Design review of an antibody Fv against a Bacillales FMN reductase

The binder covered a helix, a short loop and the following strand near the N-terminus of an FMN reductase (NADPH) from Bacillales. The structures and binding outcomes here were all predicted, with no affinity measurements behind them.

Target sequence: MGKVTIIAGGIKTESRLTGLTQLAANELVTNGLEVNIIEVHKINAEALVTADFAHSDIQLANSEIESSSGVIIATPIFKAAYSGVLKAYLDLLPLKALKGKVVLPLGLGGSNGHLLALQYALDPVLKELGAETILKGQFTVDKQIERLGDGLYEIESSAKERLDIALNQFISLLNQQSVEV

Starting Fv: VH: EVQLQESGPSLVKPSQTLSLTCSVTGDSITRHYWSWIRKFPGNKLEYMGYINKNGKTIYHPSLKSRISITRDTSKNQHYLQLSSVTTEDTATYYCANMQKYYWGEGTLVTVSA VL: DIVLTQSPATLSVTPGDSVSLSCRASQSVYFLLHWYQQKSHESPRLLIKYAAELHSGIPSRFSGSGSGTDFTLSINSVETEDFGMYFCQQVKKQIRTFGGGTKLEIK

The two are predicted to dock like this:
């Protein structure tokens, strides 16, 4: 059993994207995995925009990814791509930071599906970072997630079912990788 | 309905090995992870470790040199062994499934001469 | 590892009172915290999962709140069946840890 880091590329904690990261974290914990969550918008903003690799926020975040066997990247879809704040952090990862890790992209956006936008915009960045096992990912429509207040979210049953399948595939690959015989 | 039942000796002498069995009915031990937890006198709970669905184990660091969790899938049972026990290992021992929150009834094991 | 500190250690109340129990983590566990109840001679019973989610079959007088390092279990209008021990548990790490407990007792 390993450790998984969730990179949340949203611009605020009180958002529907947090519903996705909570669902992912719950499923990982239920399967006995350790979870770390990096909310990119909470990283020192000056360090992000000036590419301050030495900043303690960046070093801490990078060490969590380095120690992880899997990475989930959750992002809103802005302008047919992942968020700018997510890219600002990804640019500060070491070369090959994702080598040997299982990667699952999760996208959140409007009523038209943008899974191909996630794949065409994000996958090349992940491959540049050394990722060799990148799952297709899952796209969730904004309206399929309801904010209930007090840190609680409700995900429409059809979207939740697709997310659960993607998460179980991710966990299965993590278990297969750790057994590797 | 899933049920977990601990069994084994209630009295163990110092320096011996404590051995417990958890018998599971209503679910397969190959589907989840299965944990051992103990409660000391004074109400302190300690998560000892678990065995996952693939048979791989994770142990509390303080117990790593003395603990073994194993299973027999044909009997749908998992086992706790704790070697070199002292009186400080006196506790109520529970087996549990932390995915579905099933707990056994617990069994008191006293370590004394 | 992550240390959970519960306070108060003992809370004496009259049935009908509303109470709050505190759990503080030595580092952030995000929302990955559970609350258990354990009555004398019983196994632990899950009340609240993931900081705020009421477990199936648990009365609505129980609620949880908090995130990061500070968490609260609230019982609105304590009933006689609620007396016993209450434990928080972090589930961020593979080896979980429990708080030291709060004893809820009749005044």
């Amino acid at each position: 059993m390993g450790k998984v880091t969730i990179i949340a590329g949203g611009i605020k904690t009180e958002s529907r994207l947090t519903g996705l990261t909570q669902l992912a974290a719950n499923e990982l914990v239920t399967n006995g995995l350790e979870v770390n969550i990096i909310e990119v918008h909470k990283i020192n903003a000056e360090a992000l925009v000036t590419a301050d690799f030495a900043h303690s926020d960046i070093q801490l975040a990078n060490s969590e990814i380095e120690s992880s066997s899997g990475v989930i990247i959750a992002t809103p879809i802005f302008k047919a791509a992942y968020s700018g704040v997510l890219k600002a952090y990804l640019d500060l990862l070491p070369l090959k930071a994702l080598k040997g890790k299982v990667v699952l992209p999760l996208g959140l956006g409007g009523s038209n599906g943008h899974l191909l936008a996630l794949q065409y915009a994000l996958d090349p960045v992940l491959k540049e970072l050394g990722a060799e096992t990148i799952l297709k990912g899952q796209f969730t429509v904004d309206k399929q997630i309801e904010r209930l207040g007090d840190g609680l979210y409700e995900i429409e049953s059809s979207a939740k079912e697709r997310l659960d399948i993607a998460l179980n595939q991710f966990i299965s690959l993590l278990n297969q990788q750790s057994v590797e015989v | 309905e899933v049920q977990l039942q601990e069994s084994g000796p209630s009295l163990v002498k110092p320096s011996q090995t404590l051995s417990l069995t958890c018998s599971v009915t209503g679910d397969s031990i190959t589907r989840h992870y299965w944990s051992w937890i103990r409660k000391f006198p004074g109400n302190k709970l300690e998560y000892m470790g678990y065995i996952n669905k693939n048979g791989k184990t994770i142990y509390h660091p303080s117990l790593k040199s003395r603990i073994s969790i194993t299973r027999d899938t044909s009997k749908n049972q998992h086992y706790l062994q704790l070697s070199s026990v002292t009186t400080e290992d006196t506790a109520t021992y529970y087996c549990a499934n932390m995915q579905k929150y099933y707990w056994g009834e617990g069994t008191l094991v006293t370590v004394s001469a | 590892d992550i240390v959970l500190t519960q306070s108060p250690a003992t809370l004496s109340v009259t049935p009908g009172d509303s109470v709050s129990l505190s759990c503080r983590a030595s580092q952030s566990v995000y929302f990955l915290l559970h609350w258990y109840q354990q009555k004398s001679h019983e196994s632990p019973r899950l009340l609240i999962k993931y900081a705020a989610e009421l477990h199936s079959g648990i009365p609505s007088r129980f609620s949880g709140s908090g995130s990061g390092t500070d968490f609260t279990l609230s019982i609105n209008s304590v009933e006689t069946e609620d007396f016993g021990m209450y434990f928080c548990q972090q589930v961020k790490k593979q080896i979980r840890t429990f708080g030291g407990g709060t004893k809820l007792e009749i005044k």

Numbering is sequential along each chain. Binder residues are marked VH or VL, and unmarked residues belong to the target. VL initially lay across the helix from Gln22 to Val29 and the strand from Glu34 to Ile37, while VH met Thr30 through Gly32 at the helix end. Each trial was made on the best design so far, the baseline, and compared with it.

The first trial was VL Phe31His + VL Lys92Arg. In CDR-L1, the phenylalanine had rested on Gln22, Ala25 and Asn26. In CDR-L3, the lysine had made a salt bridge with Glu34, paired backbones with Val35 and hydrogen-bonded to Asn36. With both swaps, predicted affinity rose, and they entered the baseline. The histidine stayed against Gln22 and hydrogen-bonded to Asn26. The arginine gave up the salt bridge but added a bond to the Val35 backbone, keeping the other bonds. These polar contacts may have outweighed some lost packing on Val29 and Val35, though neither swap could be credited alone.

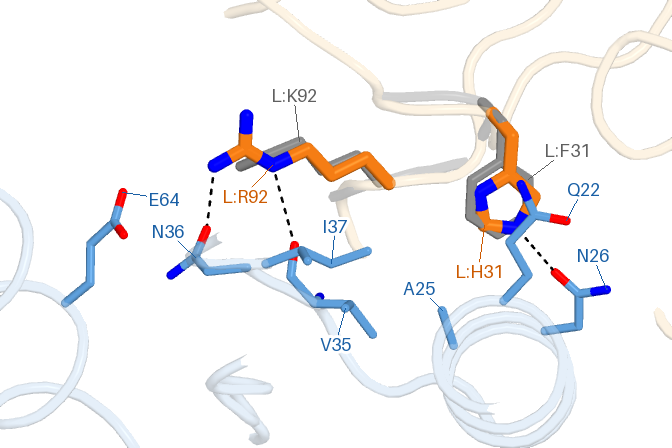
VL Phe31His + VL Lys92Arg near Gln22, Asn26, Val35 and Asn36, with old side chains gray, new ones orange and target residues blue. In every panel, a dashed line is a polar contact in that particular model; only those that persist from model to model count as bonds in the text.

Next came VH Ile58Val, at a CDR-H2 position with no persistent target contact. I'd call it a heavy loser for predicted binding. No reliable pose emerged, and the contacts did not explain why removing a methyl group mattered so much.

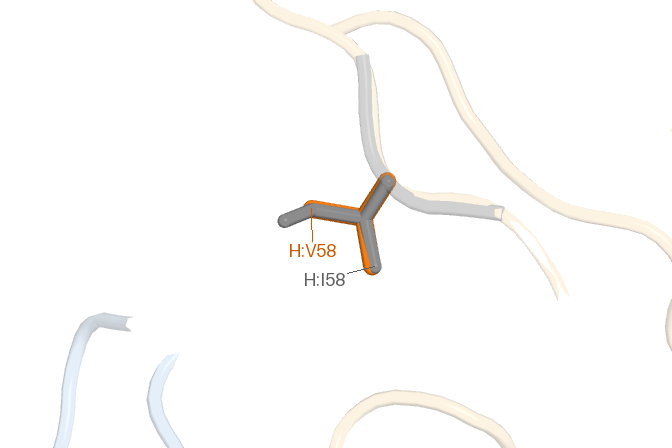
VH Ile58Val laid onto the baseline pose, with no target residue close enough to draw.

VH Lys56Ser shortened a CDR-H2 residue that had grazed Ser178 and Val179. Taken on its own, it appeared to disfavor binding strongly in the model. The binder had no dependable placement, so the lysine's reach or charge may have mattered more than its light contact suggested.

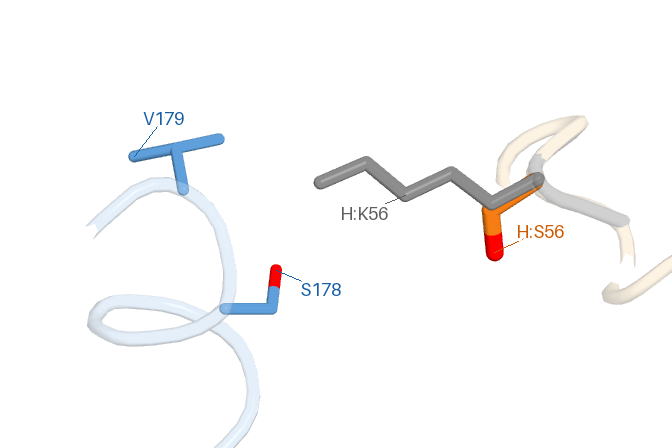
VH Lys56Ser laid onto the baseline pose, near Ser178 and Val179.

VH Lys56Thr + VH Gln99Asn changed that lysine along with the CDR-H3 glutamine, which had lain against Thr30 and hydrogen-bonded to its backbone. The modeled pair appeared to impair binding severely. The Fv docked differently, with the threonine lacking a steady partner and the asparagine bonding to the Leu148 backbone. Shorter side chains at either position could have loosened the original hold.

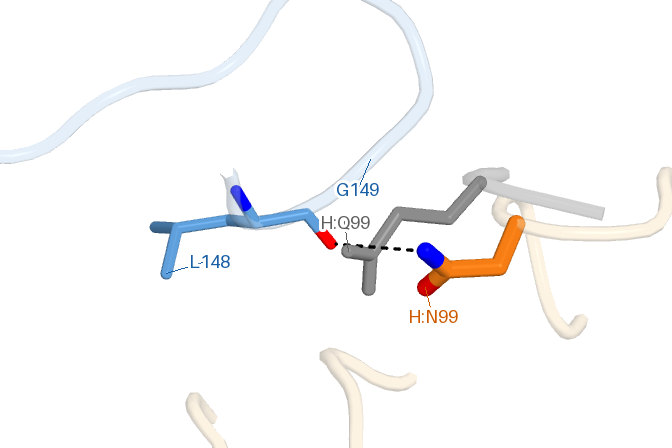
VH Gln99Asn near Leu148 and Gly149, with the old binder laid onto the new pose.

VH Gln99Pro then changed the Thr30 contact alone. With this swap, predicted affinity fell. The pose again differed, with the proline against Gly149. Proline cannot donate a hydrogen bond and asparagine has less reach, so both variants were consistent with the glutamine anchoring the helix end.

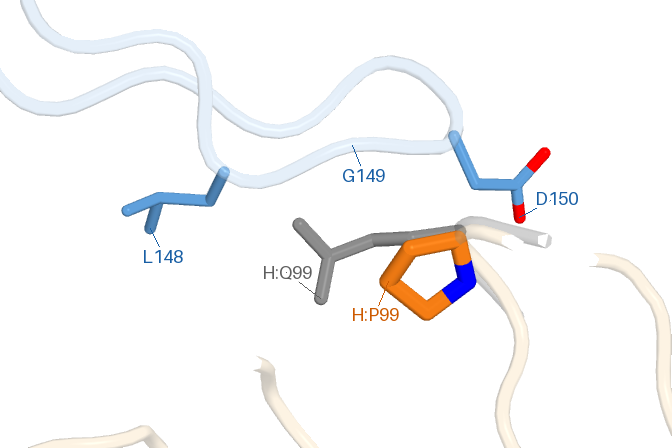
VH Gln99Pro near Leu148, Gly149 and Asp150, with the old binder laid onto the new pose.

VH Asn52Asp put a negative charge in CDR-H2, where the asparagine had touched Met1 at the start but had no stable contact in the baseline. I'd call it a winner for predicted binding, and it was carried forward. The aspartate had no stable target contact either, leaving the gain without a direct explanation. VH Lys56 hydrogen-bonded to Ser178 in this new baseline, so an indirect effect on the loop was possible.

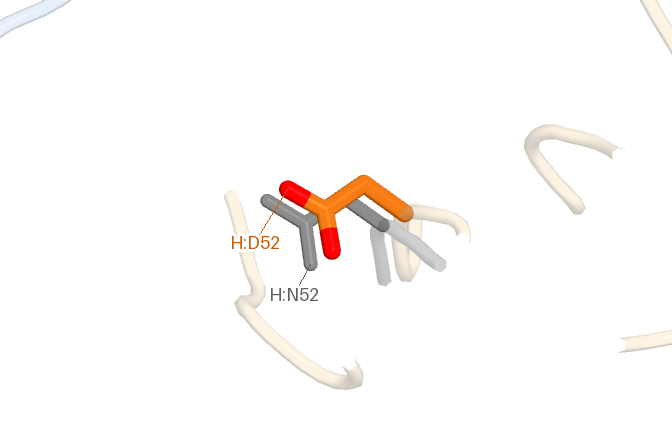
VH Asn52Asp, with no target residue close enough to draw.

VL Lys93His replaced the CDR-L3 lysine that lay along Glu34 and formed a salt bridge with it. By itself, the swap appeared to disfavor modeled binding sharply. The histidine still touched Glu34, but the salt bridge vanished, the pose shifted, and contacts with Ser178 and Leu33 were lost. A short, mostly neutral ring was probably a poor partner for this carboxylate.

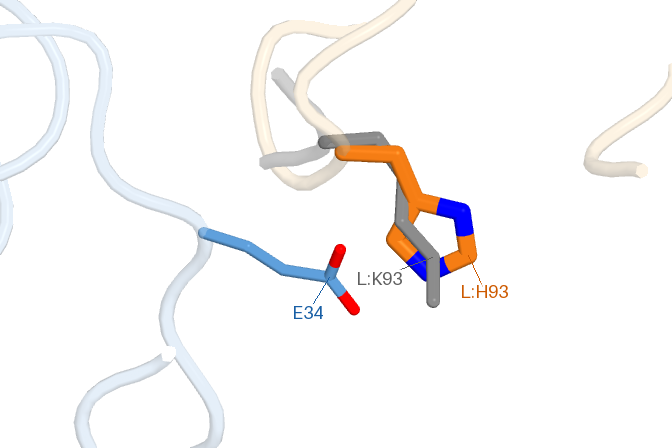
VL Lys93His beside Glu34.

VH Asn54Gln + VL Arg92His changed a CDR-H2 residue that brushed Asn175 and the arginine bonded to Val35 and Asn36. As modeled, the pair appeared to impair binding greatly. In a shifted pose, the glutamine only skimmed Glu146, and the histidine Gln22 and Asn26. Losing the bonds to the strand was a plausible cause, although the swaps were not separated.

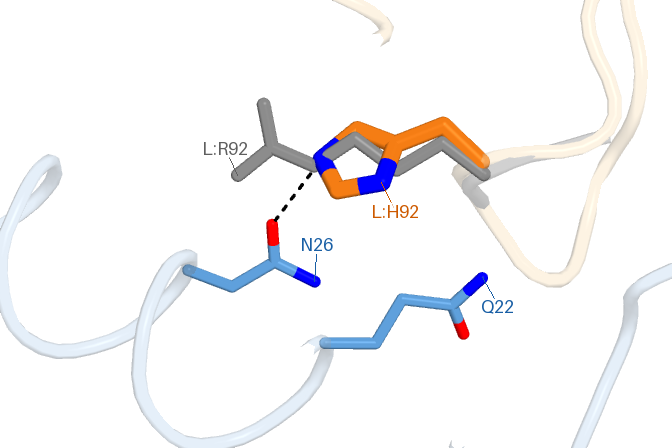
VL Arg92His near Gln22 and Asn26, with the old binder laid onto the new pose.

VH Ile58Val + VL His31Phe revisited the noncontacting isoleucine and reverted the histidine that met Gln22 and Asn26. With both aboard, predicted affinity held about steady, and the baseline stood. The valine made no lasting contact, while the phenylalanine packed against Gln22, Ala25 and Ile37. VH Tyr33 and VL Val91 also gained contacts with Val29, so packing may have offset the lost Asn26 bond. The valine's earlier penalty apparently depended on its background.

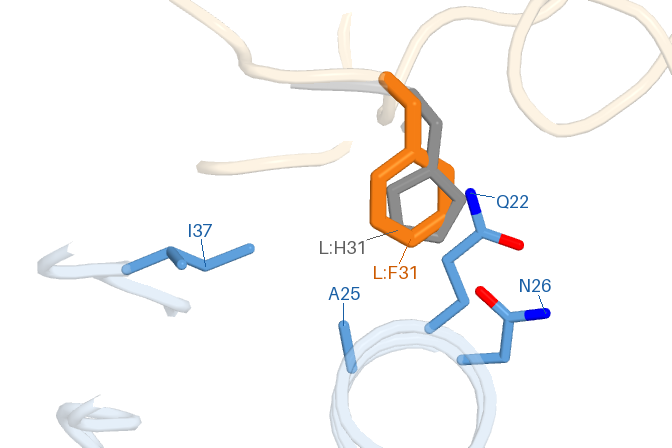
VL His31Phe near Gln22, Ala25, Asn26 and Ile37.

VL Leu32Tyr + VL Tyr50Leu exchanged the CDR-L1 leucine on Val29 and the CDR-L2 tyrosine on Asn26. I'd call the exchange a major loser for predicted binding. It yielded no trustworthy pose. The new tyrosine may have crowded Val29, or the new leucine may have covered Asn26 poorly.

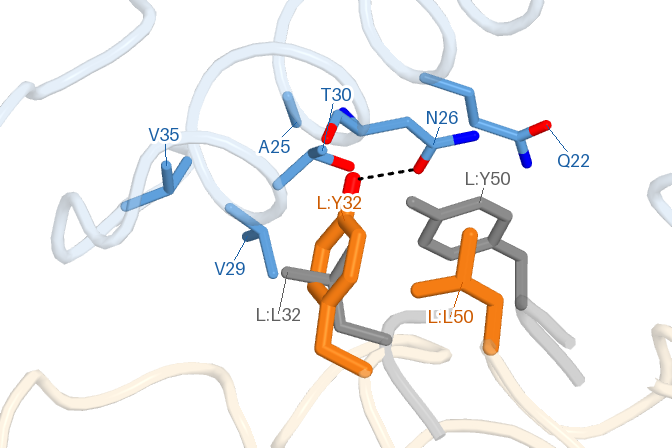
VL Leu32Tyr + VL Tyr50Leu near Asn26, Val29 and Thr30.

VH Lys56Gly removed the side chain now bonded to Ser178. Taken alone, it appeared to disfavor binding in the prediction. The glycine had no regular target contact, and new packing of VL Gln94 on Gly32 did not compensate. As with serine and threonine, the likely problem was lost reach or charge.

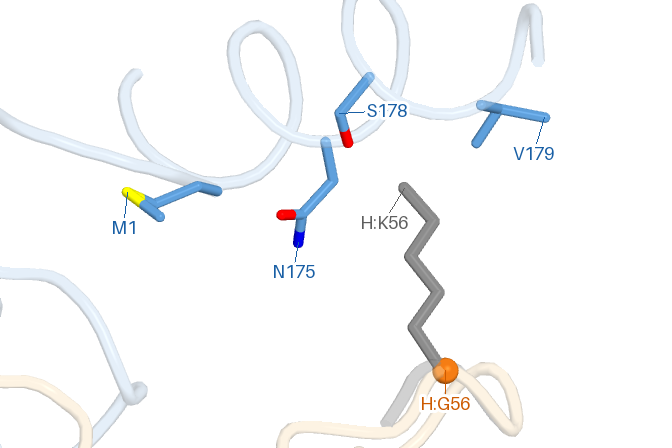
VH Lys56Gly near Asn175, Ser178 and Val179.

VL Tyr50His put a smaller ring where the tyrosine had covered Asn26. The modeled swap appeared to impair binding. The histidine both touched Asn26 and hydrogen-bonded to it, and VL Arg96 gained a bond to the Leu33 backbone. However, VL Gln94 lost Gly32 and Leu33, and VH Lys56 lost Ser178. The larger ring may have seated the whole Fv better.

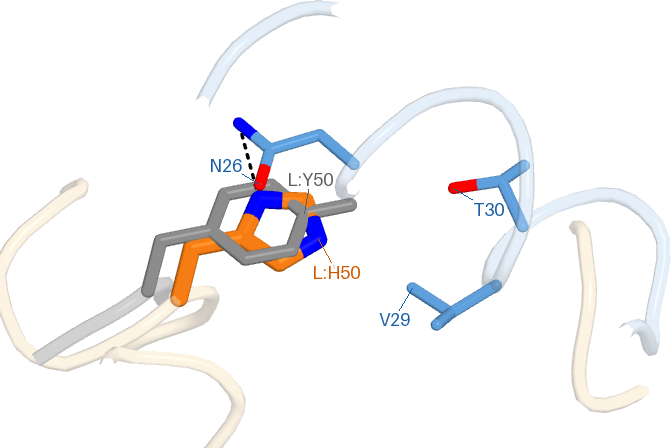
VL Tyr50His near Asn26, Val29 and Thr30.

VH Tyr33Leu + VL Tyr30Ala replaced tyrosines in CDR-H1 and CDR-L1. The first had packed on Asn31 and bonded to its backbone, while the second had covered Asn36 and Ile37 and bonded to the Ile37 backbone. With both swaps, predicted affinity fell steeply. The leucine only grazed Val29, Thr30 and Gly32, the alanine scarcely reached Ile37, and the Ser178 bond disappeared. Losing ring surface and hydrogen bonds probably mattered, though the blame could not be divided.

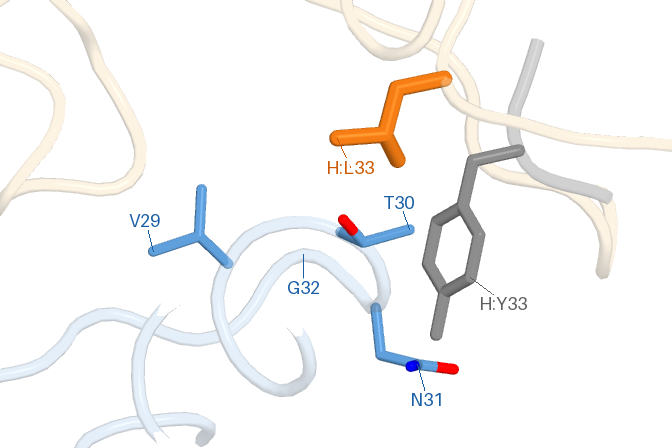
VH Tyr33Leu near Val29, Thr30, Asn31 and Gly32.

VL Tyr50Glu placed an acid at the position covering Asn26. I'd call it a large loser for predicted binding. The glutamate found no steady partner, the pose shifted, and VL Gln94 again lost Gly32 and Leu33. Like histidine and leucine, it lacked tyrosine's broad ring, and repulsion from Glu27 may have added to the cost.

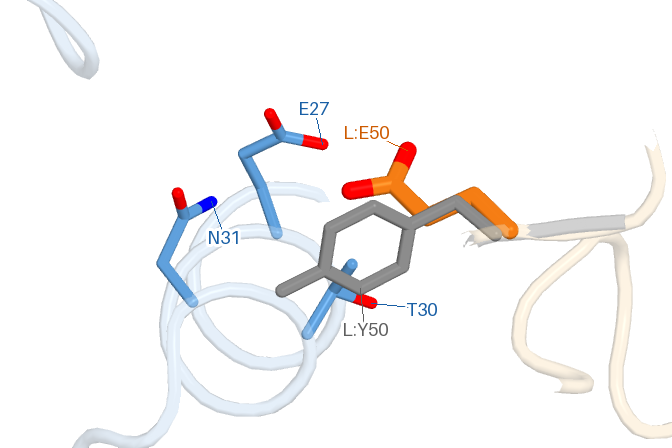
VL Tyr50Glu near Glu27, Thr30 and Asn31, with the old binder laid onto the new pose.

VL Arg92Lys reverted the residue bonded to Val35 and Asn36. On its own, it appeared to disfavor modeled binding. The lysine kept only the backbone pairing with Val35, although VL Tyr30 picked up a bond to Asn36. Since the charge was unchanged, arginine's advantage probably lay in its longer, more versatile hydrogen-bonding side chain.

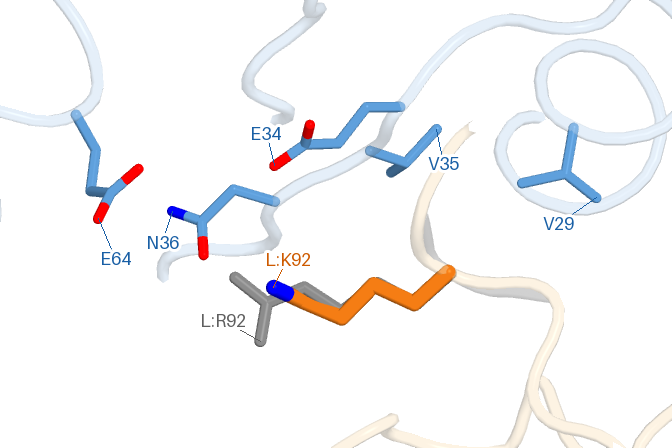
VL Arg92Lys near Glu34, Val35 and Asn36.

VH Asn54Phe + VL Arg92Gln again changed the light contact with Asn175 and the bonds to Val35 and Asn36. This modeled pair appeared to impair binding severely. No credible pose remained. That fitted a preference for arginine at the strand, but the bulky phenylalanine could also have been responsible.

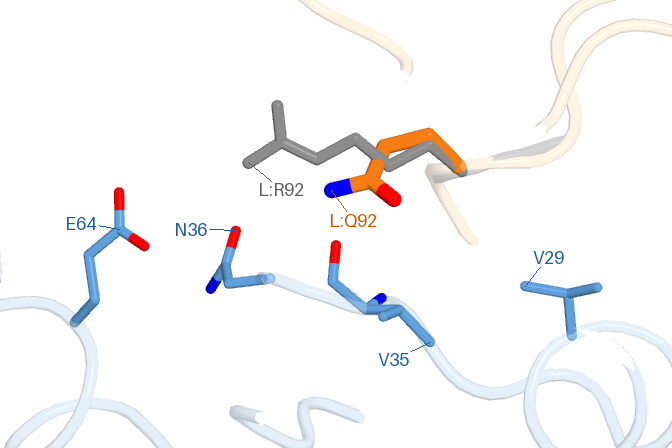
VL Arg92Gln laid onto the baseline pose, near Val29, Val35 and Asn36.

The best design overall carried VH Asn52Asp + VL Phe31His + VL Lys92Arg. It was predicted to bind far better than the start, with a confidently modeled interface.

Final Fv: VH: EVQLQESGPSLVKPSQTLSLTCSVTGDSITRHYWSWIRKFPGNKLEYMGYIDKNGKTIYHPSLKSRISITRDTSKNQHYLQLSSVTTEDTATYYCANMQKYYWGEGTLVTVSA VL: DIVLTQSPATLSVTPGDSVSLSCRASQSVYHLLHWYQQKSHESPRLLIKYAAELHSGIPSRFSGSGSGTDFTLSINSVETEDFGMYFCQQVRKQIRTFGGGTKLEIK

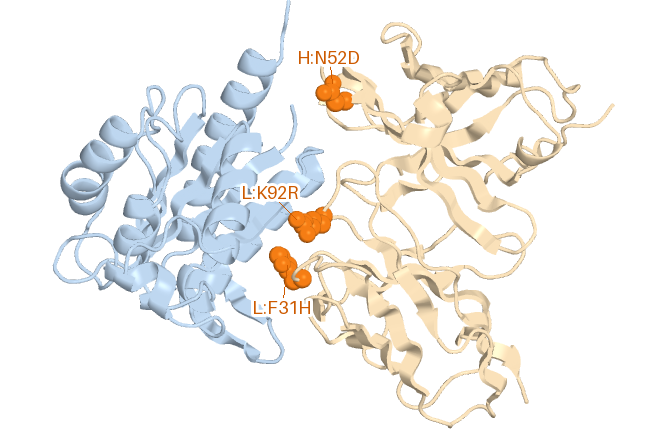
The final complex, with the target pale blue, the binder pale orange and side chains that differ from the start as orange spheres.

The predictions favored a binder that hydrogen-bonded to the exposed backbone from Val29 to Ile37. At the strand, they preferred arginine at VL 92 for Val35 and Asn36, and a positively charged lysine at VL 93 for Glu34. On the helix, they preferred tyrosine at VL 50 over Asn26 and glutamine at VH 99 on Thr30, while VL 31 seemed to accept histidine or phenylalanine. VH Lys56 was favored for reaching Ser178, and VH Asp52 helped without a direct contact.

VH Tyr33, VL Tyr30 and VL Leu32 looked worth keeping, though they were changed only in pairs. VH Tyr50, VL Gln94 and VL Arg96 supplied further backbone bonds but were never varied. The predictions argued against shortening the long polar side chains, placing an acid at VL 50, or accepting a new local hydrogen bond at the expense of contacts around Gly32 and Leu33.